# Shaping a nanobody against Leptospira CutA

The target, divalent-cation tolerance protein CutA from Leptospira: MASEEILVFTTISDRDMAEEHISEMLEQGIIISGTIFPEVELVYLWEGKITVDTENKILLKTTADKYDAIETYIQKRHPYIAPEIIRMDVSFGSPAYKAFVADKIKKNS

The starting nanobody: QLQLVESGGGLVQAGGSMRLSCAASRNIRYYRVGWHRQAPGKQRELVAKIVGKRTKYADSVKGRFTISRDNTKNTVYLQMNSLKVEDTAVYYCAAKLQPYPPDYWGQGTQVTVSS

Here is the predicted structure of the unmutated complex.
Amino acid sequence: MASEEILVFTTISDRDMAEEHISEMLEQGIIISGTIFPEVELVYLWEGKITVDTENKILLKTTADKYDAIETYIQKRHPYIAPEIIRMDVSFGSPAYKAFVADKIKKNS
Amino acid sequence: QLQLVESGGGLVQAGGSMRLSCAASRNIRYYRVGWHRQAPGKQRELVAKIVGKRTKYADSVKGRFTISRDNTKNTVYLQMNSLKVEDTAVYYCAAKLQPYPPDYWGQGTQVTVSS
Repeated sequence: MASEEILVFTTISDRDMAEEHISEMLEQGIIISGTIFPEVELVYLWEGKITVDTENKILLKTTADKYDAIETYIQKRHPYIAPEIIRMDVSFGSPAYKAFVADKIKKNS
Repeated sequence: QLQLVESGGGLVQAGGSMRLSCAASRNIRYYRVGWHRQAPGKQRELVAKIVGKRTKYADSVKGRFTISRDNTKNTVYLQMNSLKVEDTAVYYCAAKLQPYPPDYWGQGTQVTVSS
């Protein structure tokens, strides 16, 4: 039984650590791929002031049965006190891509 | 709780060089660290920043200033070459671990460039 496809977002300021974390999770077979969106701006309101921070946004593609392993990995390895870990379930995808994802996760298990 | 102390400022002639140091009270390996400056009557501006191995510079200092980090000494440096009178300012070190406060700032060190 193939698990439902999910996306997991996280961020980190050190680009080399982003690459290292993606590589380690690939080796552990808990993700199919990681995409780095480098040097994006996070804009937020703090105490009435618009604040801008620079981050690398990371998108991890995997299946739902791997989420707990990913969360555990990030909580243990991430240098932030409260790292972003946000899961999004994938409602639809093209059949060929969904079959590719299912095959990749099965071979890595 | 992170404390930052700048040093190395002073008087220097135009065309000269100077190195500023920012000593941290604990390990800052994973922090965003930057040098800012504030000239009299002007707003504080970012001069250089370092995250991991990656650096970024204000256009006004590119090619003249170099930021670097020594994690074994918990220290970040700003090497300033080819100094100009307009580089005269109080230079501040700032550090931040992740988005959202707290930001940590040093007390500043004066750099004066004479013609």

The site on CutA combines acidic residues (Asp14, Asp16, Asp53, Glu55) with hydrophobic patches around Tyr44 and Tyr80. Numbering is sequential along each chain and follows no antibody scheme. Structures and binding outcomes alike are computed, not measured. Every swap is in the nanobody, and each mutant is compared with the current lead, initially the starting sequence.

## The CDR2 edge

What happens with glutamine in place of both Lys53 and Lys56?

Result: The pair is predicted to be damaging. Lys53 forms a salt bridge with target Asp16, which neutral glutamine cannot reproduce, while Lys56 has no steady partner. The mutant cannot be placed reliably, so this explanation is an inference.

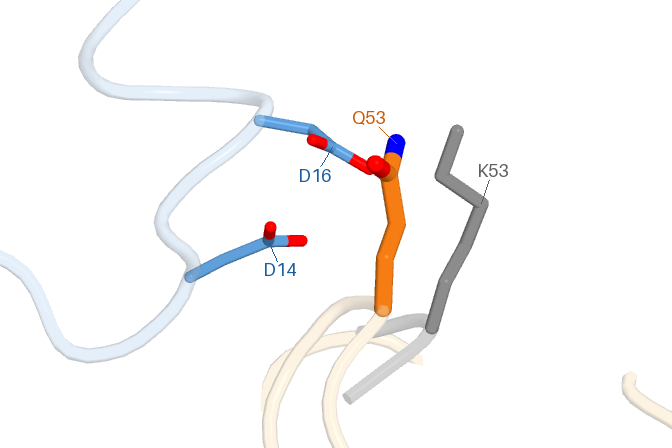
Glutamine at 53, overlaid on the lead's pose near target Asp14 and Asp16, with the old side chain gray, the new orange and target residues blue. These views use one predicted model apiece and draw its polar contacts as dashes; a bond that most other predictions lack is treated as absent in the text.

## CDR3 and the aromatic patches

What about aspartate in place of Leu97?

Result: The predicted effect is strongly negative. Leu97 rests against target Tyr80 and Ile81, and the mutant finds no convincing binding mode. Burying a charge against these side chains is probably costly.

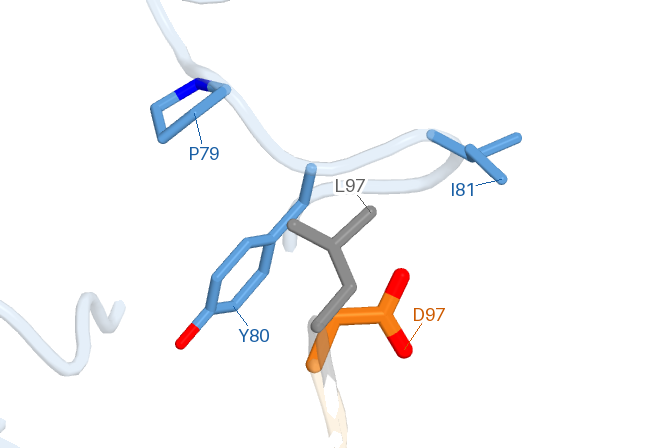
Aspartate at 97, overlaid near target Pro79, Tyr80 and Ile81.

How does the nanobody fare with tyrosine in place of Lys96 and phenylalanine in place of Pro101?

Result: Affinity is expected to fall sharply. Lys96 hydrogen-bonds to target Tyr44 and pairs with target Asp53, while Pro101 lies against target Trp46. The new geometry is uncertain, but tyrosine cannot supply lysine's charge.

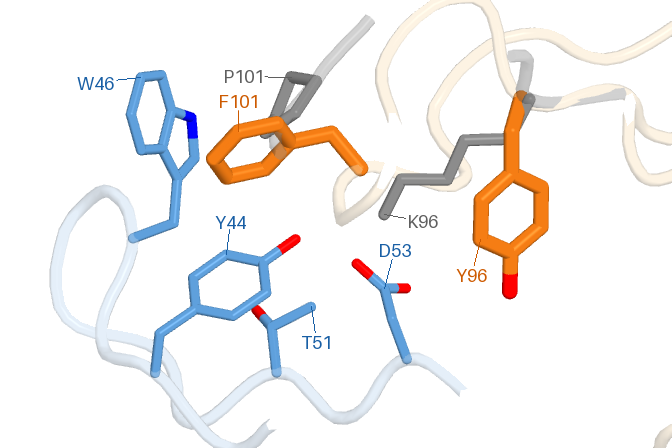
Tyrosine at 96 and phenylalanine at 101, overlaid near target Tyr44, Trp46 and Asp53.

And with phenylalanine in place of Lys96 and valine in place of Tyr100?

Result: This is also predicted to be very damaging. The charge at 96 goes, as does the ring that meets target Tyr44 and Trp46. Either loss could matter, and no dependable model emerges.

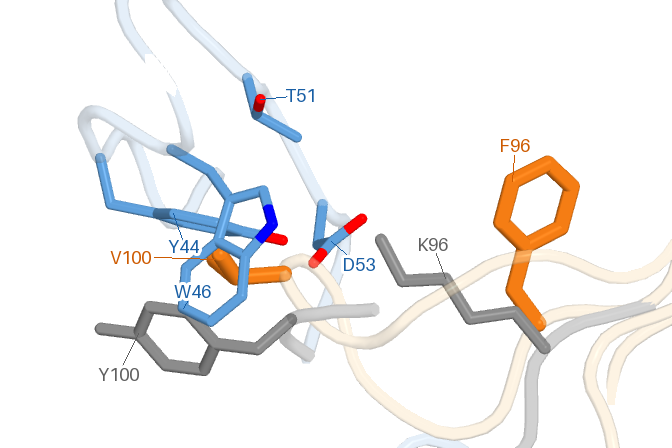
Phenylalanine at 96 and valine at 100, overlaid near target Tyr44, Trp46 and Asp53.

## Polar and nonpolar contacts across the loops

What follows from tyrosine in place of both Arg32 and Pro101?

Result: The swaps are expected to reduce affinity. Arg32 forms a salt bridge with target Glu55 and hydrogen bonds with the target's Tyr80 and Thr54 backbone. Tyrosine probably cannot sustain this network, although the mutant's placement is unresolved and the second swap may contribute.

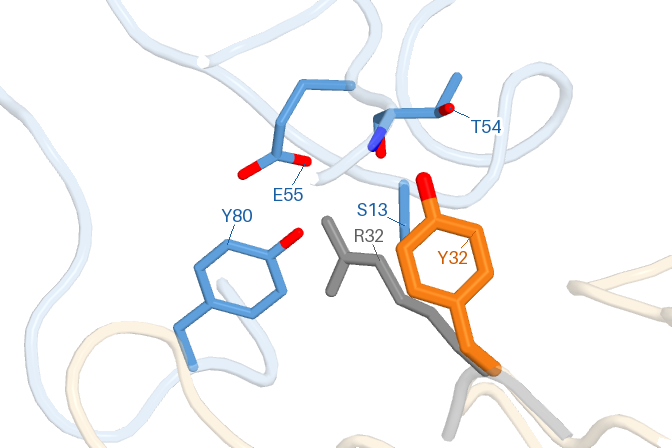
Tyrosine at 32, overlaid near target Thr54, Glu55 and Tyr80.

Suppose we put serine in place of Arg32 and asparagine in place of Gly52?

Result: The predicted damage is large. Serine is neutral and probably too short for arginine's partners, while asparagine adds bulk where Gly52 grazes target Asp14. Without a trustworthy structure, both explanations stay open.

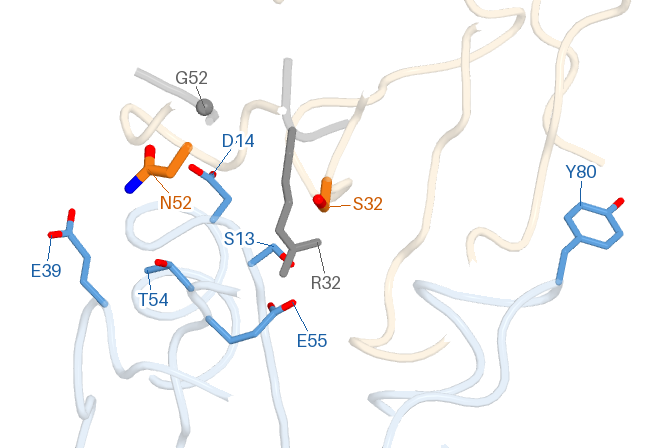
Serine at 32 and asparagine at 52, with target Asp14, Thr54 and Glu55.

What do proline in place of Tyr100 and threonine in place of Pro101 do?

Result: Their predicted effect is negative. Both original residues touch target Trp46, and the Tyr100 backbone hydrogen-bonds to target Tyr44 and Asp53. Proline lacks an aromatic ring and a backbone NH, which may explain why no clear binding arrangement appears.

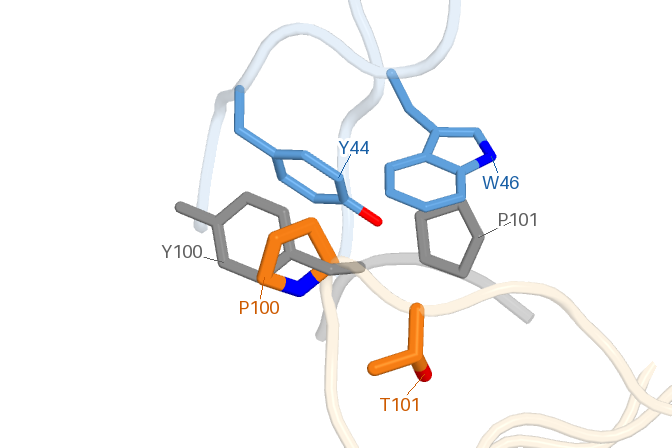
Proline at 100 and threonine at 101, with target Tyr44 and Trp46.

How about lysine in place of Arg32, with aspartate in place of Leu97?

Result: Expected affinity drops steeply. The mutant has no reliable pose. Aspartate facing target Tyr80 and Ile81 is very damaging in the predictions even alone, so we cannot tell whether lysine can replace arginine beside target Glu55.

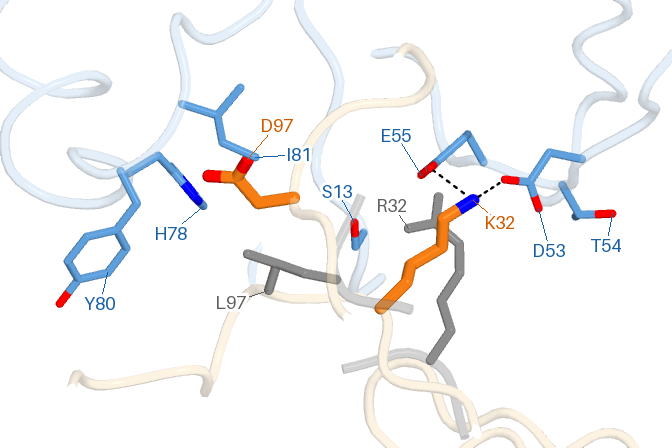
Lysine at 32 and aspartate at 97, with target Glu55, Tyr80 and Ile81.

## CDR1 and the surface around target Asp14

What comes of phenylalanine in place of Tyr30 and leucine in place of Pro101?

Result: The pair is predicted to be highly advantageous, and this mutant becomes the current lead. Phe30 keeps the packing against target Met17 and Pro79, adds target Asp14, and makes a backbone hydrogen bond to target Ser13. Leu101 only brushes target Trp46 and Ile81.

Nanobody Arg29 and Arg32 gain salt bridges to target Asp14 and Asp53 respectively, and nanobody Arg54 no longer sits near the like charge of target Arg15, though some packing elsewhere is lost. Removing the hydroxyl may let CDR1 settle closer, but neither swap is tested alone.

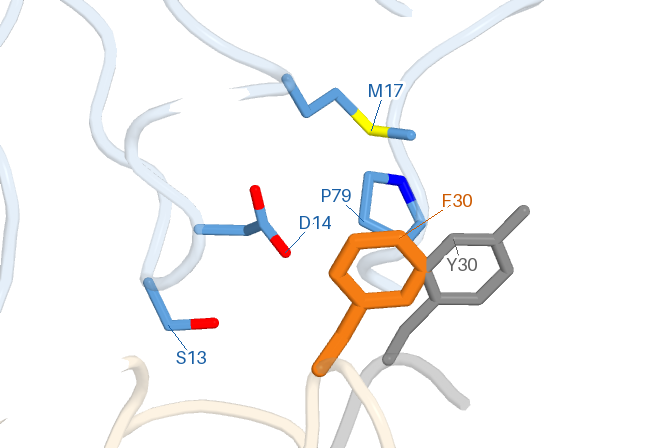
Phenylalanine at 30, with target Ser13, Asp14, Met17 and Pro79.

Next door, what does tyrosine in place of Arg29 do?

Result: It is expected to reduce affinity. Tyrosine touches and hydrogen-bonds to target Asp14, but the salt bridge is gone. The links from Phe30 to target Ser13 and from Arg32 to target Asp53 also disappear, suggesting that the charge helps position the loop.

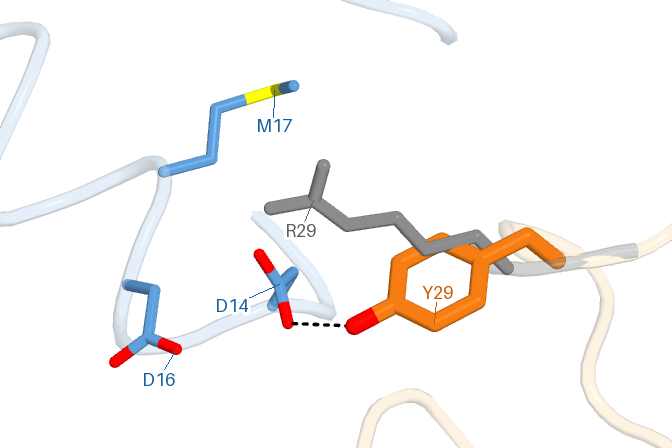
Tyrosine at 29, with target Asp14, Asp16 and Met17.

## The CDR3 tip and the CDR2 flank

What happens with tyrosine in place of Gln98?

Result: The predicted effect is strongly negative. Gln98 lies against target Tyr80 and hydrogen-bonds to the backbone of target Ile81 and Ala82. A bulky ring probably cannot reproduce the amide's bonds, and the mutant cannot be positioned with confidence.

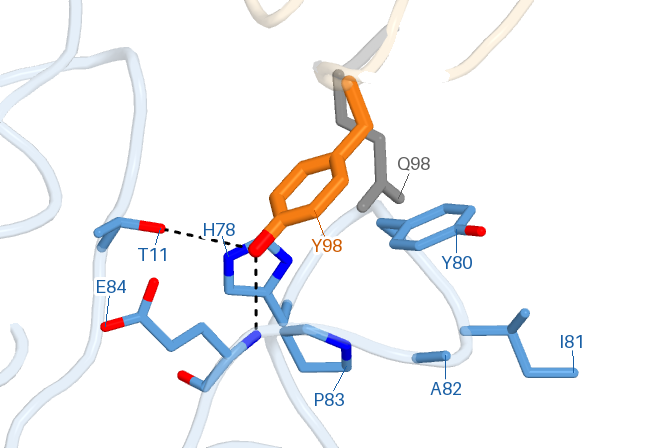
Tyrosine at 98, with target Tyr80, Ile81 and Ala82.

And glycine in place of Gln98, with proline in place of Tyr100?

Result: Together they are predicted to be severely damaging. Glycine removes the amide, and proline likely disrupts the backbone hydrogen bond to target Tyr44. No credible complex is available to check either inference.

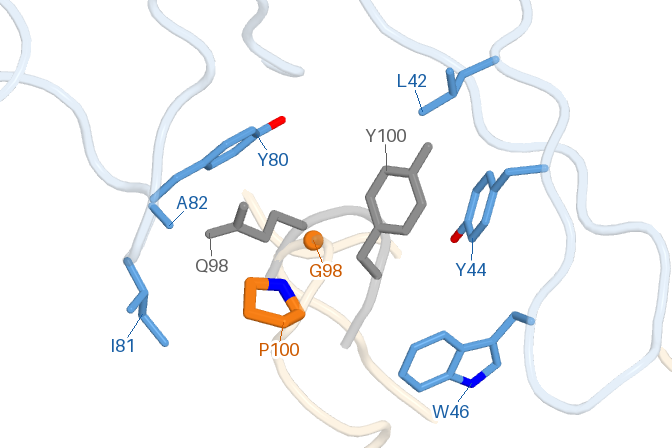
Glycine at 98 and proline at 100, overlaid near target Tyr44, Tyr80 and Ile81.

What is the effect of glutamine in place of Lys56 and tyrosine in place of Asp103?

Result: They are expected to enhance affinity, and both join the current lead. Lys56, by now salt-bridged to target Glu41, gives way to a glutamine that only skims target Glu41 and Thr54. Position 103 has no steady contact before or after, and nanobody Arg32 loses its hydrogen bond to target Tyr80. The contacts do not explain this gain.

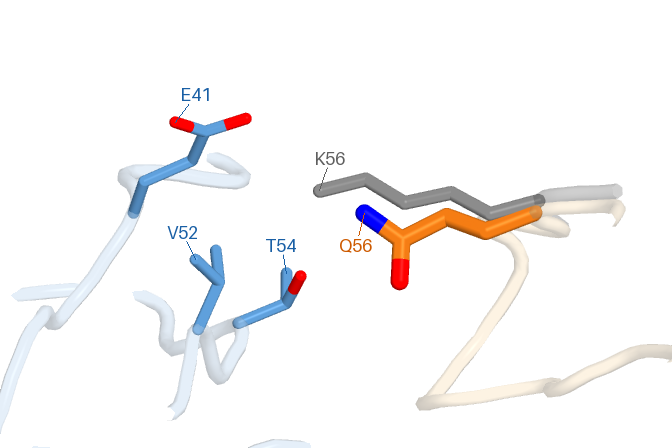
Glutamine at 56, with target Glu41, Val52 and Thr54.

What does proline in place of Tyr100 do by itself?

Result: Predicted affinity falls a long way. Tyr100 offers target Tyr44 both packing and a backbone hydrogen bond, and the mutant has no well-defined pose. Proline alone is enough for the loss, perhaps through the missing aromatic ring, the missing NH or a constrained loop.

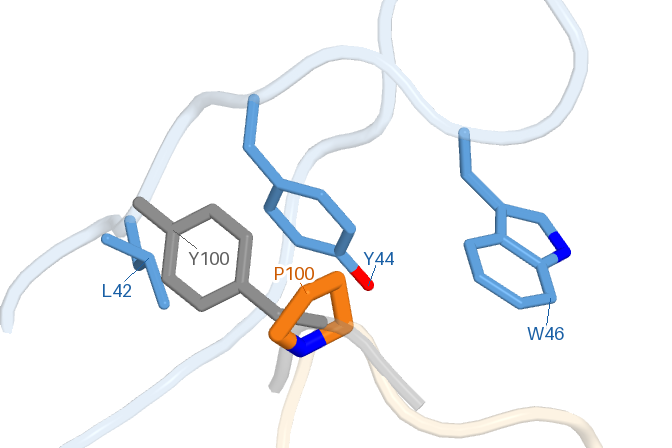
Proline at 100, with target Leu42, Tyr44 and Trp46.

How about methionine in place of Pro99 and tryptophan in place of Tyr100?

Result: The pair is predicted to be very damaging. Met99 retains proline's contacts with target Leu42 and Tyr44 but loses target Asp53 and Glu55. Trp100 reaches target Trp46 and bonds to the backbone of target Leu45, but the hydrogen bond to target Tyr44 goes. Nanobody Lys96 also loses its salt bridge to target Asp53, so the larger residues may displace the loop.

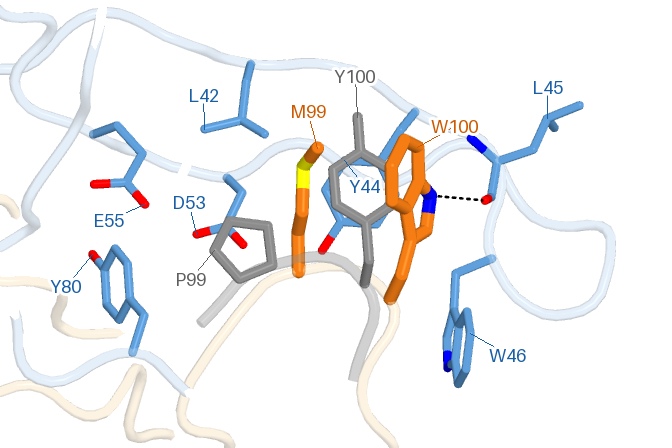
Methionine at 99 and tryptophan at 100, with target Tyr44, Leu45, Trp46 and Asp53.

What changes with threonine in place of Val51?

Result: The predicted effect is positive, and the swap is carried forward. Similar in size to valine but more polar, threonine keeps contact with target Thr54 and adds target Ser13, plausibly suiting these hydroxyl-bearing neighbours. Nanobody Arg54 trades a hydrogen bond to the target's Glu39 backbone for one to target Thr54, while nanobody Arg32 loses its salt bridge to target Asp53.

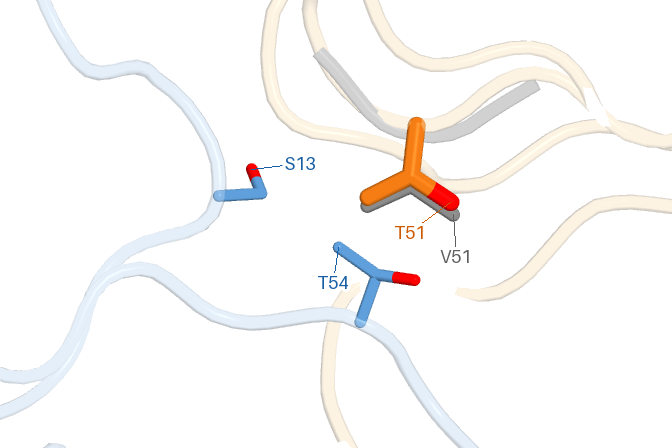
Threonine at 51, with target Ser13 and Thr54.

What about alanine in place of Gln98 and threonine in place of Leu101?

Result: These swaps are expected to reduce affinity. Ala98 still touches target Tyr80 but loses the bonds to the backbone of target Ile81 and Ala82, and nanobody Leu97 shifts from target Ile81 to Pro79. Position 101 makes only glancing contact either way, so the missing amide is the likelier cause.

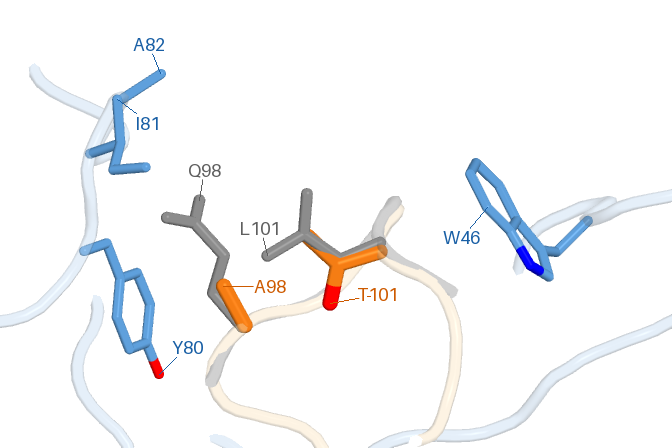
Alanine at 98 and threonine at 101, with target Trp46, Tyr80, Ile81 and Ala82.

## The whole interface

The best design carries Phe30, Thr51, Gln56, Leu101 and Tyr103, and is predicted to bind far better than the start, with a confidently modelled interface.

Its sequence: QLQLVESGGGLVQAGGSMRLSCAASRNIRFYRVGWHRQAPGKQRELVAKITGKRTQYADSVKGRFTISRDNTKNTVYLQMNSLKVEDTAVYYCAAKLQPYLPYYWGQGTQVTVSS

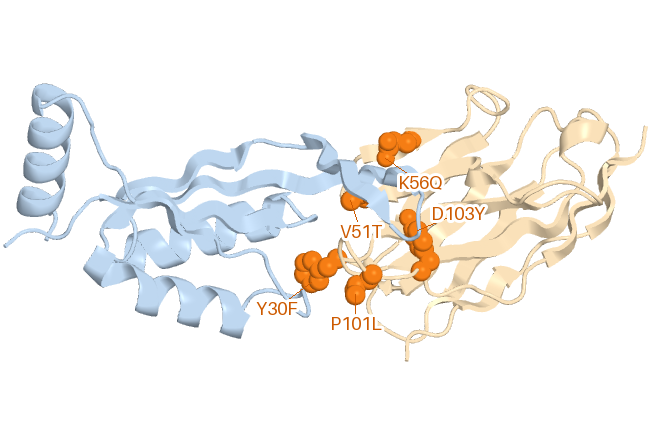
The final complex, with CutA pale blue, the nanobody pale orange and the changed side chains as orange spheres.

What, then, does CutA want from a binder? The predictions favor positive side chains at nanobody positions 29, 32 and 96, facing target Asp14, Glu55 and Asp53 respectively. In CDR3, they favor hydrophobic Leu97 and the Gln98 amide against the target's Tyr80 loop, with Pro99 and Tyr100 against target Leu42 and Tyr44. Small, polar threonine suits position 51. Phe30 with Leu101, and Gln56 with Tyr103, are supported only as pairs.

The predictions argue against a negative charge at 97, proline at 100, losing the amide at 98, enlarging 99 and 100 together, and trading the charges at 29, 32 or 96 for aromatic bulk.